# Side-chain swaps in a minibinder against a Eubacteriales capsid protein

The surface in question, on a capsid protein from Eubacteriales, takes in the N-terminal helix, a long loop and parts of several strands. It mixes polar side chains with exposed hydrophobic ones. Every structure and effect described here is computed; none comes from a binding measurement.

Target sequence: MDLVTTRRNNIIWSINQNPVTIIINRTEKLETEGHFTDVSSQIGPLNVRIFQVGDSTKTVSHLVGNKDIADGWGLLADWQADLRQGSNITDEFTIIGIGTFNIVSVQPQIVQGQVVGYQAALELVS

Starting binder, 85 residues: NKIAEILKSGKVLDMTSDELADFVKDLFESAGALSDIEKIRDKIEDYVKKNIKKVLKYLADNYDTDGLTPDEIADELIFLFSFVL

Here is the predicted structure of the unmutated complex.
């Protein structure tokens, strides 16, 4: 089994140790002939893992995870999630019992030139 | 290297909690995360025992080493431990 497939499978397994299903409500700002319009869409359902970095019980996960999620909330998604970041994109999702999150940044995980998964920095807005 | 040999031998399945904690400490030392591991040492025994056995069982059931170097194997193990709670 090659390294790309191995990391993709390990990310999926890691998600499934503490998963949640989300639907992302995306608002895109599109420019047409000097005008901006907001276009709404839904991404998902996605099977993801949500984690907090500042929890002392998660310090080990932070040590080997993405440093961009150094203080706050994080998300782990599989390679098919196709998460995007852009100044024209606003992504939100809600987890019952926790609240509503904005996706602040997306860090594609790359092995041998291929996306194997995603980590994202989150902000709890409500 | 030493981590890959220990994994292939299956000896980690027979380790005590103290031996498992030492193994995880050595793994994170080789990854350059030493200072943060010291902060969690006292809490590590039960988490490490459960999480290491869970990760190692997954690897034993699903692992195909023929395509990976020892360094790649170590990197995957470090990744798996970062998310197993």
């Amino acid at each position: 089994m090659d390294l790309v497939t191995t990391r993709r499978n390990n990310i999926i397994w890691s998600i499934n140790q503490n998963p949640v299903t989300i639907i992302i409500n995306r608002t895109e700002k599109l420019e047409t002939e000097g005008h901006f319009t907001d276009v709404s869409s839904q991404i998902g359902p996605l099977n993801v893992r949500i984690f907090q970095v500042g929890d002392s019980t998660k310090t080990v996960s932070h040590l080997v995870g993405n440093k961009d999620i150094a203080d706050g909330w994080g998300l782990l998604a599989d390679w098919q999630a196709d998460l995007r970041q852009g100044s024209n994109i606003t992504d939100e999702f809600t987890i019952i019992g926790i609240g509503t999150f904005n996706i602040v940044s997306v860090q594609p995980q790359i092995v041998q030139g291929q996306v194997v998964g995603y980590q994202a920095a989150l902000e709890l807005v409500s | 290297n030493k981590i890959a040999e220990i994994l292939k031998s299956g000896k980690v399945l027979d380790m005590t909690s103290d031996e498992l904690a030492d193994f995880v400490k050595d793994l994170f030392e080789s990854a350059g995360a030493l200072s943060d591991i010291e902060k969690i040492r006292d809490k590590i025994e039960d988490y490490v025992k459960k999480n290491i056995k869970k990760v190692l069982k997954y690897l034993a059931d699903n692992y195909d080493t023929d395509g990976l170097t020892p360094d790649e194997i170590a990197d995957e193990l470090i990744f798996l431990f970062s998310f197993v709670l």

The starting binder is the running best at the outset, though it has no reliable pose on the target. All swaps are in the binder.

## D26G + F28Y + D75E + L80M

This mutant leaves the modelled interaction about the same and is set aside. It changes two positions each in binder helices 2 and 4, but still has no dependable pose from which to read contacts.

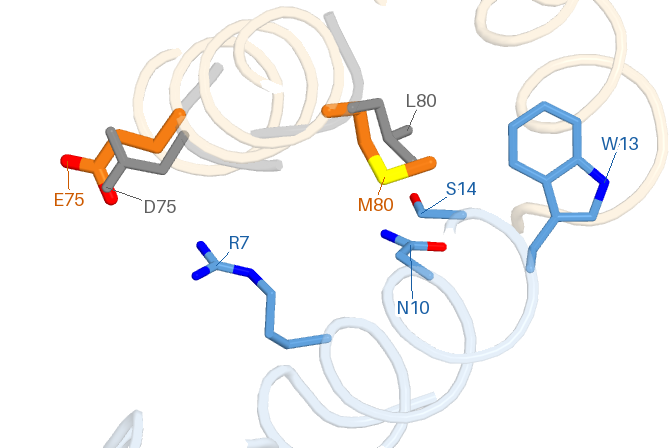
L80M and D75E near target R7, N10, W13 and S14, with old side chains gray, new ones orange and target residues blue. Each close-up shows one of several predicted models, with close polar atoms joined by dashes; the description keeps to bonds found in a majority of the models.

## F28W + D36M + Y58R + E76L

These swaps are expected to hurt and are dropped. They remove two acids, enlarge one aromatic and replace another with a positive charge. Neither design docks convincingly, so the cause is unclear.

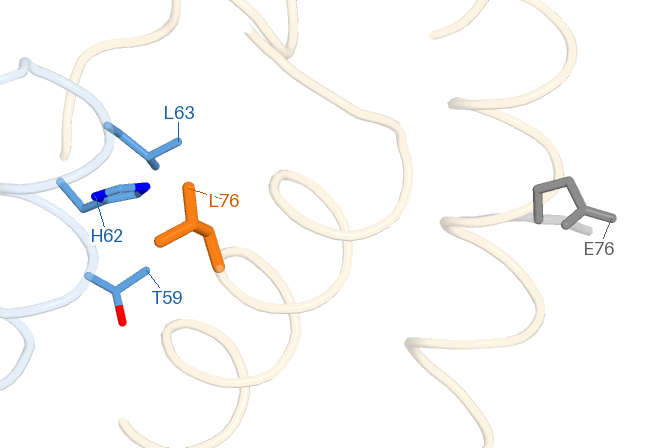
E76L near target T59, H62 and L63, with the old binder laid onto the new pose.

## D36F + K54Y

The modelled interaction gets weaker, and the pair is discarded. Aromatic rings replace charges in a binder loop and helix 3, without producing a trustworthy pose to explain the loss.

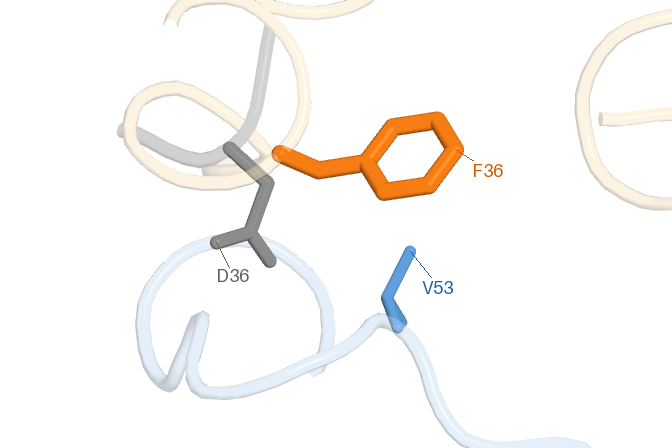
D36F near target V53, with the old binder laid onto the new pose.

## D36A

Alone, D36A makes no appreciable predicted difference and is not kept. Trimming this loop acid to a methyl group leaves the binder's placement uncertain.

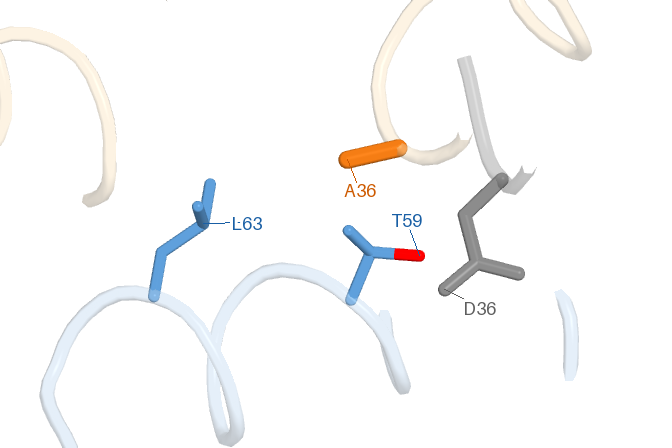
D36A near target T59 and L63.

## V55I + L59M + T65K + D66L

The modelled interaction gets much stronger, and this mutant becomes the running best. A credible pose now appears. In binder helix 3, I55 packs against target W13, while M59 grazes target N10 and K65 grazes target M1. Binder L66, in the next loop, forms a backbone-to-backbone hydrogen bond with M1.

Isoleucine's extra carbon may help it reach the broad tryptophan ring, but no swap can be credited individually.

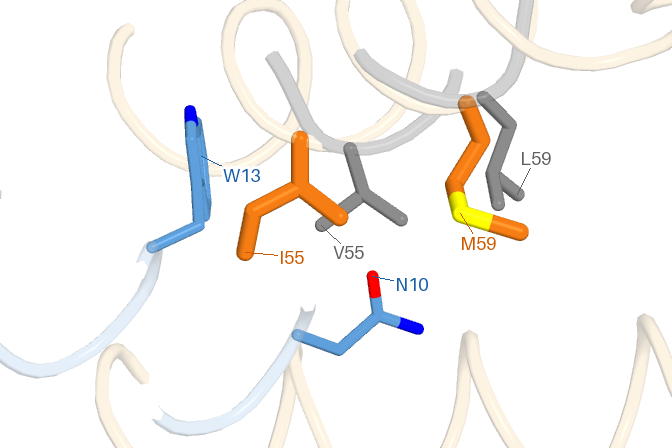
V55I and L59M beside target N10 and W13.

## F79M + L80Y

This pair is expected to hurt badly and is rejected. In the running best, binder helix 4 sets F79 against target R7 and I11, and L80 against target N10 and W13. The mutant loses its defined pose. Methionine lacks the flat ring, and tyrosine may be too bulky for leucine's place; either could be responsible.

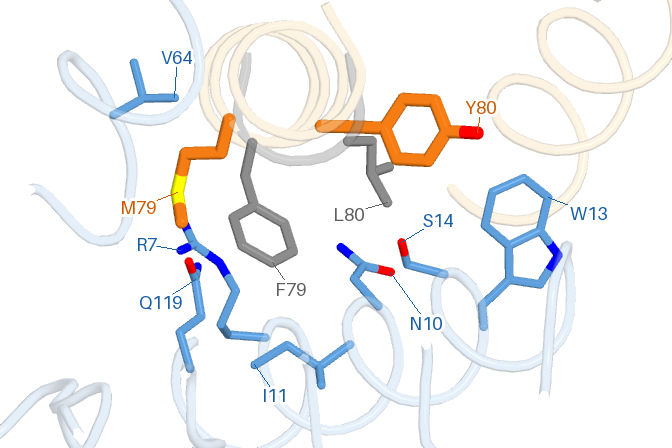
F79M and L80Y laid onto the earlier pose, with target R7, N10, I11, W13, S14, V64 and Q119.

## F28W + K54L

The modelled interaction weakens, so the running best stands. Binder F28 rests on target V60, whereas W28 only brushes target T59. Binder K54 lies against target W13 and hydrogen-bonds to target Q17, while L54 scarcely reaches W13. Lysine seems suited to this spot because it offers both a hydrocarbon stem and a polar tip, though both swaps cost contacts.

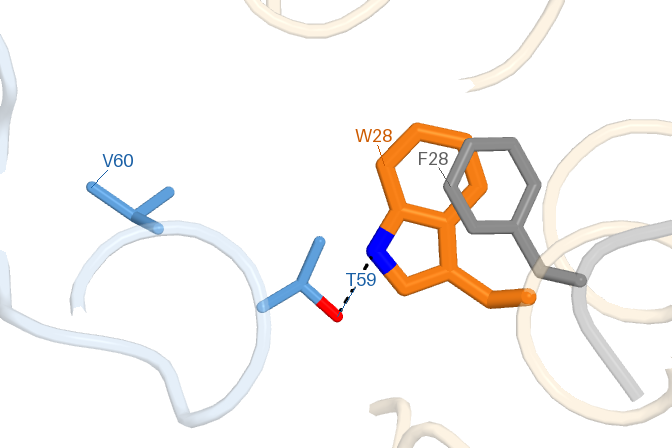
F28W beside target T59 and V60.

## A33K + E76A

The modelled interaction gets far weaker, and neither swap is retained. Before the change, binder A33 touches target L63. Binder E76, in helix 4, packs on target T6 and R7, makes a salt bridge with R7 and hydrogen-bonds to target N10. Alanine can make neither polar bond, a plausible reason the pose becomes unreliable, although lysine at 33 might also crowd L63.

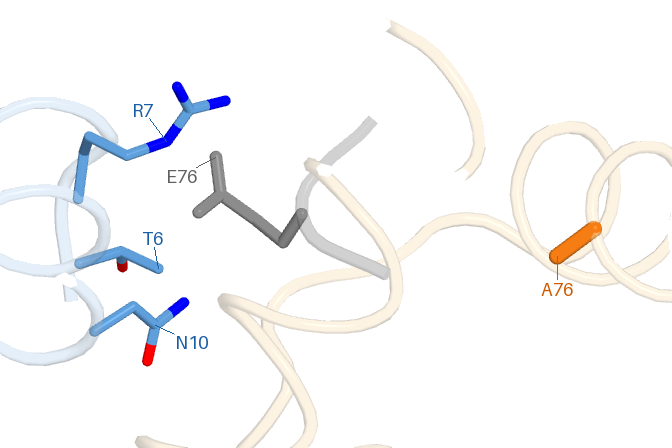
E76A laid onto the earlier pose, with target T6, R7 and N10.

## E76R + L85N

A large predicted loss follows, and the mutant is dropped. No clear pose survives. Arginine at binder position 76 would face target R7 with a like charge in place of the salt bridge. The terminal binder residue L85 only skims target T57 beforehand, so losing the acid is the likelier cause.

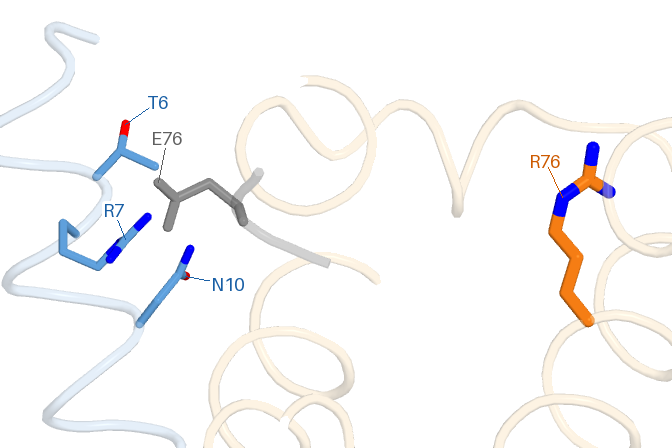
E76R laid onto the earlier pose, with target T6, R7 and N10.

## M15L + G67D

Together these swaps are expected to help, and both enter the running best. Binder position 15 has no lasting target contact with either side chain. G67 also has none, but D67 forms a backbone-to-backbone hydrogen bond with target M1. The pose shifts, and binder L68 gains packing on target T6.

Since the new bond uses the main chain, aspartate may act by shaping a loop that glycine leaves flexible. A contribution from M15L remains possible.

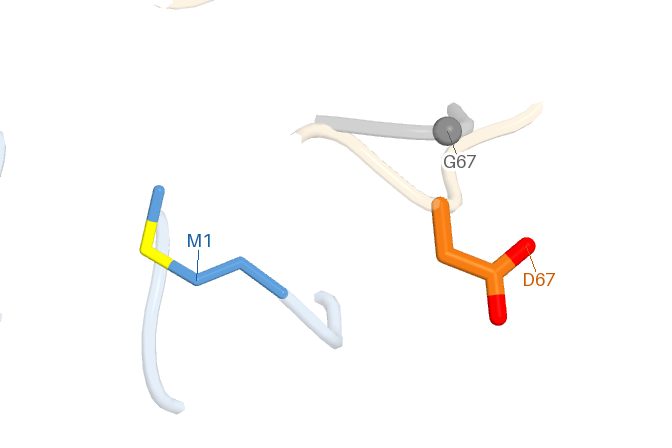
G67D beside target M1.

## F79D

This single swap makes the modelled interaction much weaker and is rejected. The binder's ring had covered target R7 and I11; with aspartate, the pose is no longer dependable. An acid near arginine might look attractive, but this position appears to need nonpolar bulk against I11 and the stem of R7.

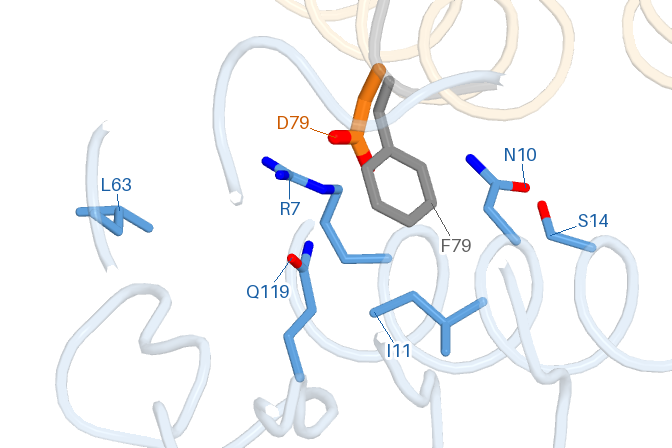
F79D among target R7, N10, I11, S14, L63 and Q119.

## K49Q + Y58W

The modelled interaction strengthens, and the pair is carried forward. Binder position 49 stays out of steady contact. Binder Y58 hydrogen-bonds to target N10 and packs on N10 and W13; W58 keeps the bond and the W13 contact but gives up packing on N10. The larger ring may suit W13 better, though the contacts alone do not explain the gain.

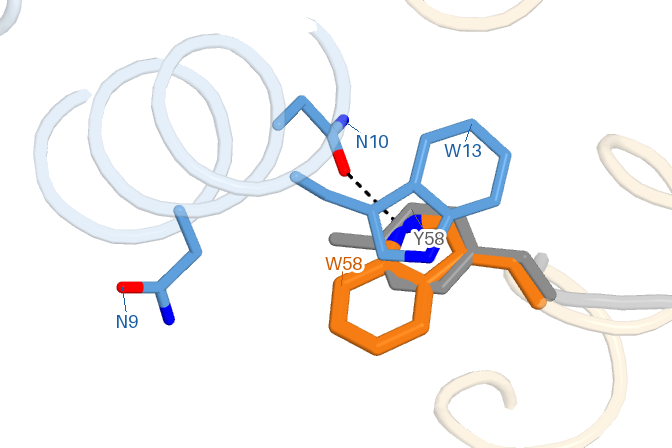
Y58W beside target N9, N10 and W13.

## D67H + L80H

These histidines are expected to hurt severely and are not kept. Binder D67 had bonded to the backbone of target M1, and L80 had nestled against target N10 and W13. The mutant has no settled pose. A polar ring may fit leucine's place poorly, as suspected for tyrosine, but the loop change could also matter.

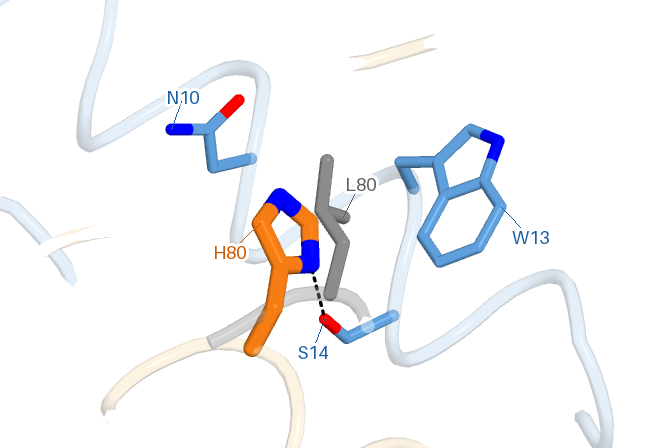
L80H beside target N10, W13 and S14.

## A33K

On its own, A33K is expected to help, and it joins the running best. In the current pose neither alanine nor lysine at this binder loop position holds a target contact, so contacts offer no explanation. The result points toward E76A as the culprit in the earlier pairing, with the caveat that A33 then touched target L63.

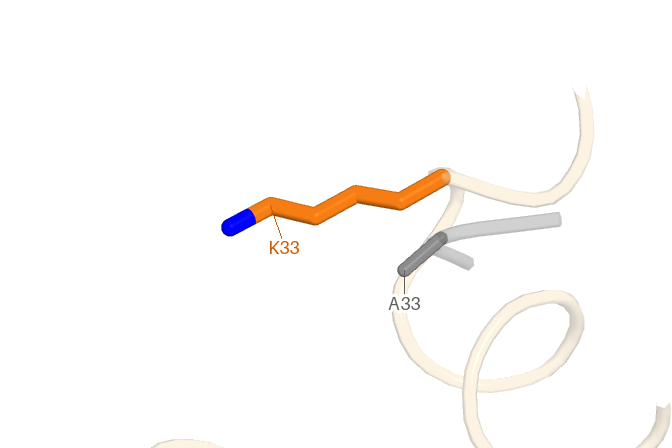
A33K, with no target residue close enough to be drawn.

## I37D + K39Q + I40N + M59L

The modelled interaction gets much weaker, and all four are discarded. In the binder loop, I37 had packed on target V60, K39 and I40 on target T59, and K39 had hydrogen-bonded to the backbone of target S56. D37 and Q39 lose these contacts, and N40 only grazes target T59 and L63. In helix 3, M59L removes a faint contact with target N10.

The pose shifts, bringing binder F28, I44 and W58 against target V64, L63 and N10 respectively, but breaking the bond from binder K54 to target Q17. Stripping nonpolar surface from the loop probably outweighs the new packing.

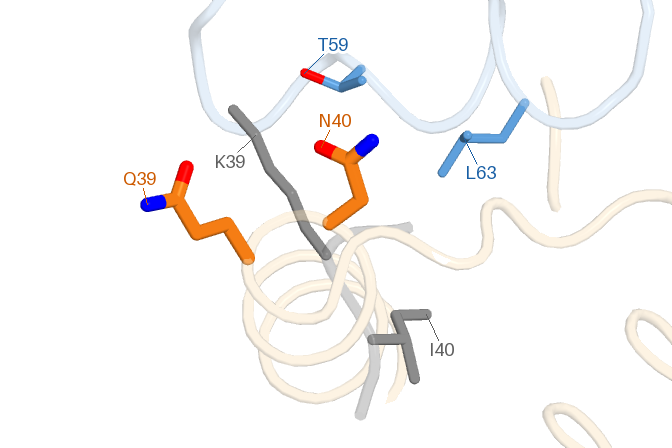
K39Q and I40N near target T59 and L63, with the old binder laid onto the new pose.

## L68I

Small as it is, this swap is expected to hurt greatly, and leucine stays. Binder L68 fits against target L3 and T6, whereas the mutant cannot be placed with confidence. Isoleucine branches closer to the backbone, which may disturb the loop or spoil that fit.

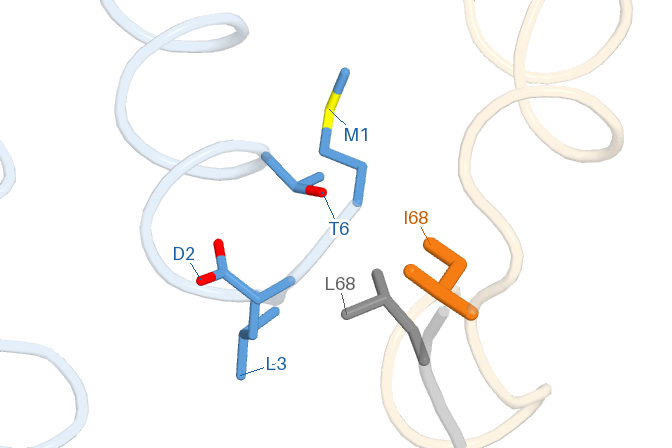
L68I beside target M1, D2, L3 and T6.

## K11E + W58Y

The modelled interaction gets weaker, leaving the running best unchanged. Binder position 11 has no steady contact with either charge. Y58 keeps the hydrogen bond to target N10 and the contact with W13, and regains packing on N10. Both comparisons at 58 favor tryptophan, but each includes a second swap.

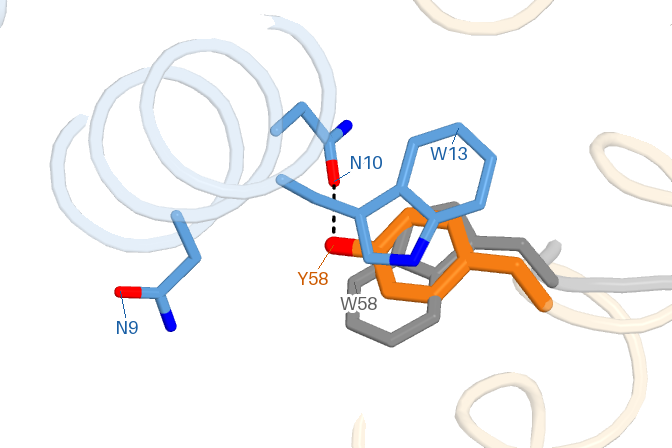
W58Y beside target N9, N10 and W13.

## The final design

The best design overall carries M15L + A33K + K49Q + V55I + Y58W + L59M + T65K + D66L + G67D. Its modelled interaction is much stronger than the starting binder's, and its interface is confidently predicted.

Final sequence: NKIAEILKSGKVLDLTSDELADFVKDLFESAGKLSDIEKIRDKIEDYVQKNIKKILKWMADNYDKLDLTPDEIADELIFLFSFVL

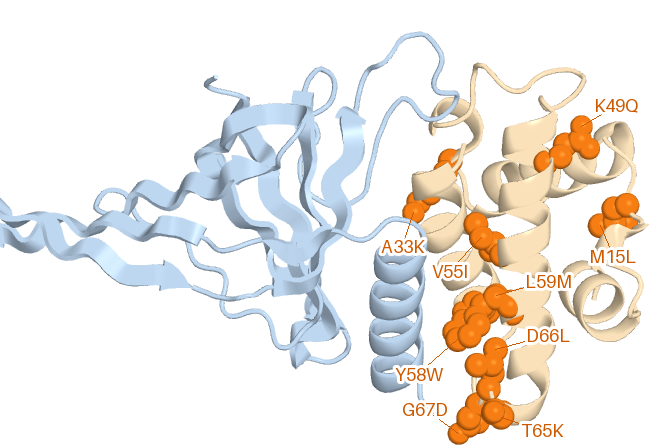
The final complex, with the target pale blue, the binder pale orange and side chains that differ from the start as orange spheres.

## What this target wants from a binder

The predictions favor close nonpolar packing along the target's N-terminal helix. Single swaps support this most directly for phenylalanine at binder 79, over target R7 and I11, and leucine at 68, against target L3 and T6. Binder I55, W58 and L80 surround target W13.

They also favor specific polar partners: an acid at binder 76 for target R7 and N10, a hydrogen-bonding aromatic at 58 for N10, and lysine at 54 for target Q17. Binder K65 and D67 hold target M1 through the backbone.

Along the target's loop, the favored design uses nonpolar I37, I40 and L85 against target T59 and V60, with binder K39 and D36 bonding to the backbones of target S56 and S61. Binder F83 covers target F51 and L76, although no swap tests it.

The predictions argue against an acid at binder 79 and isoleucine at 68. With less certainty, because the swaps come in groups, they discourage removing or reversing the charge at 76, polar rings at 80, and polar replacements for the isoleucines at 37 and 40.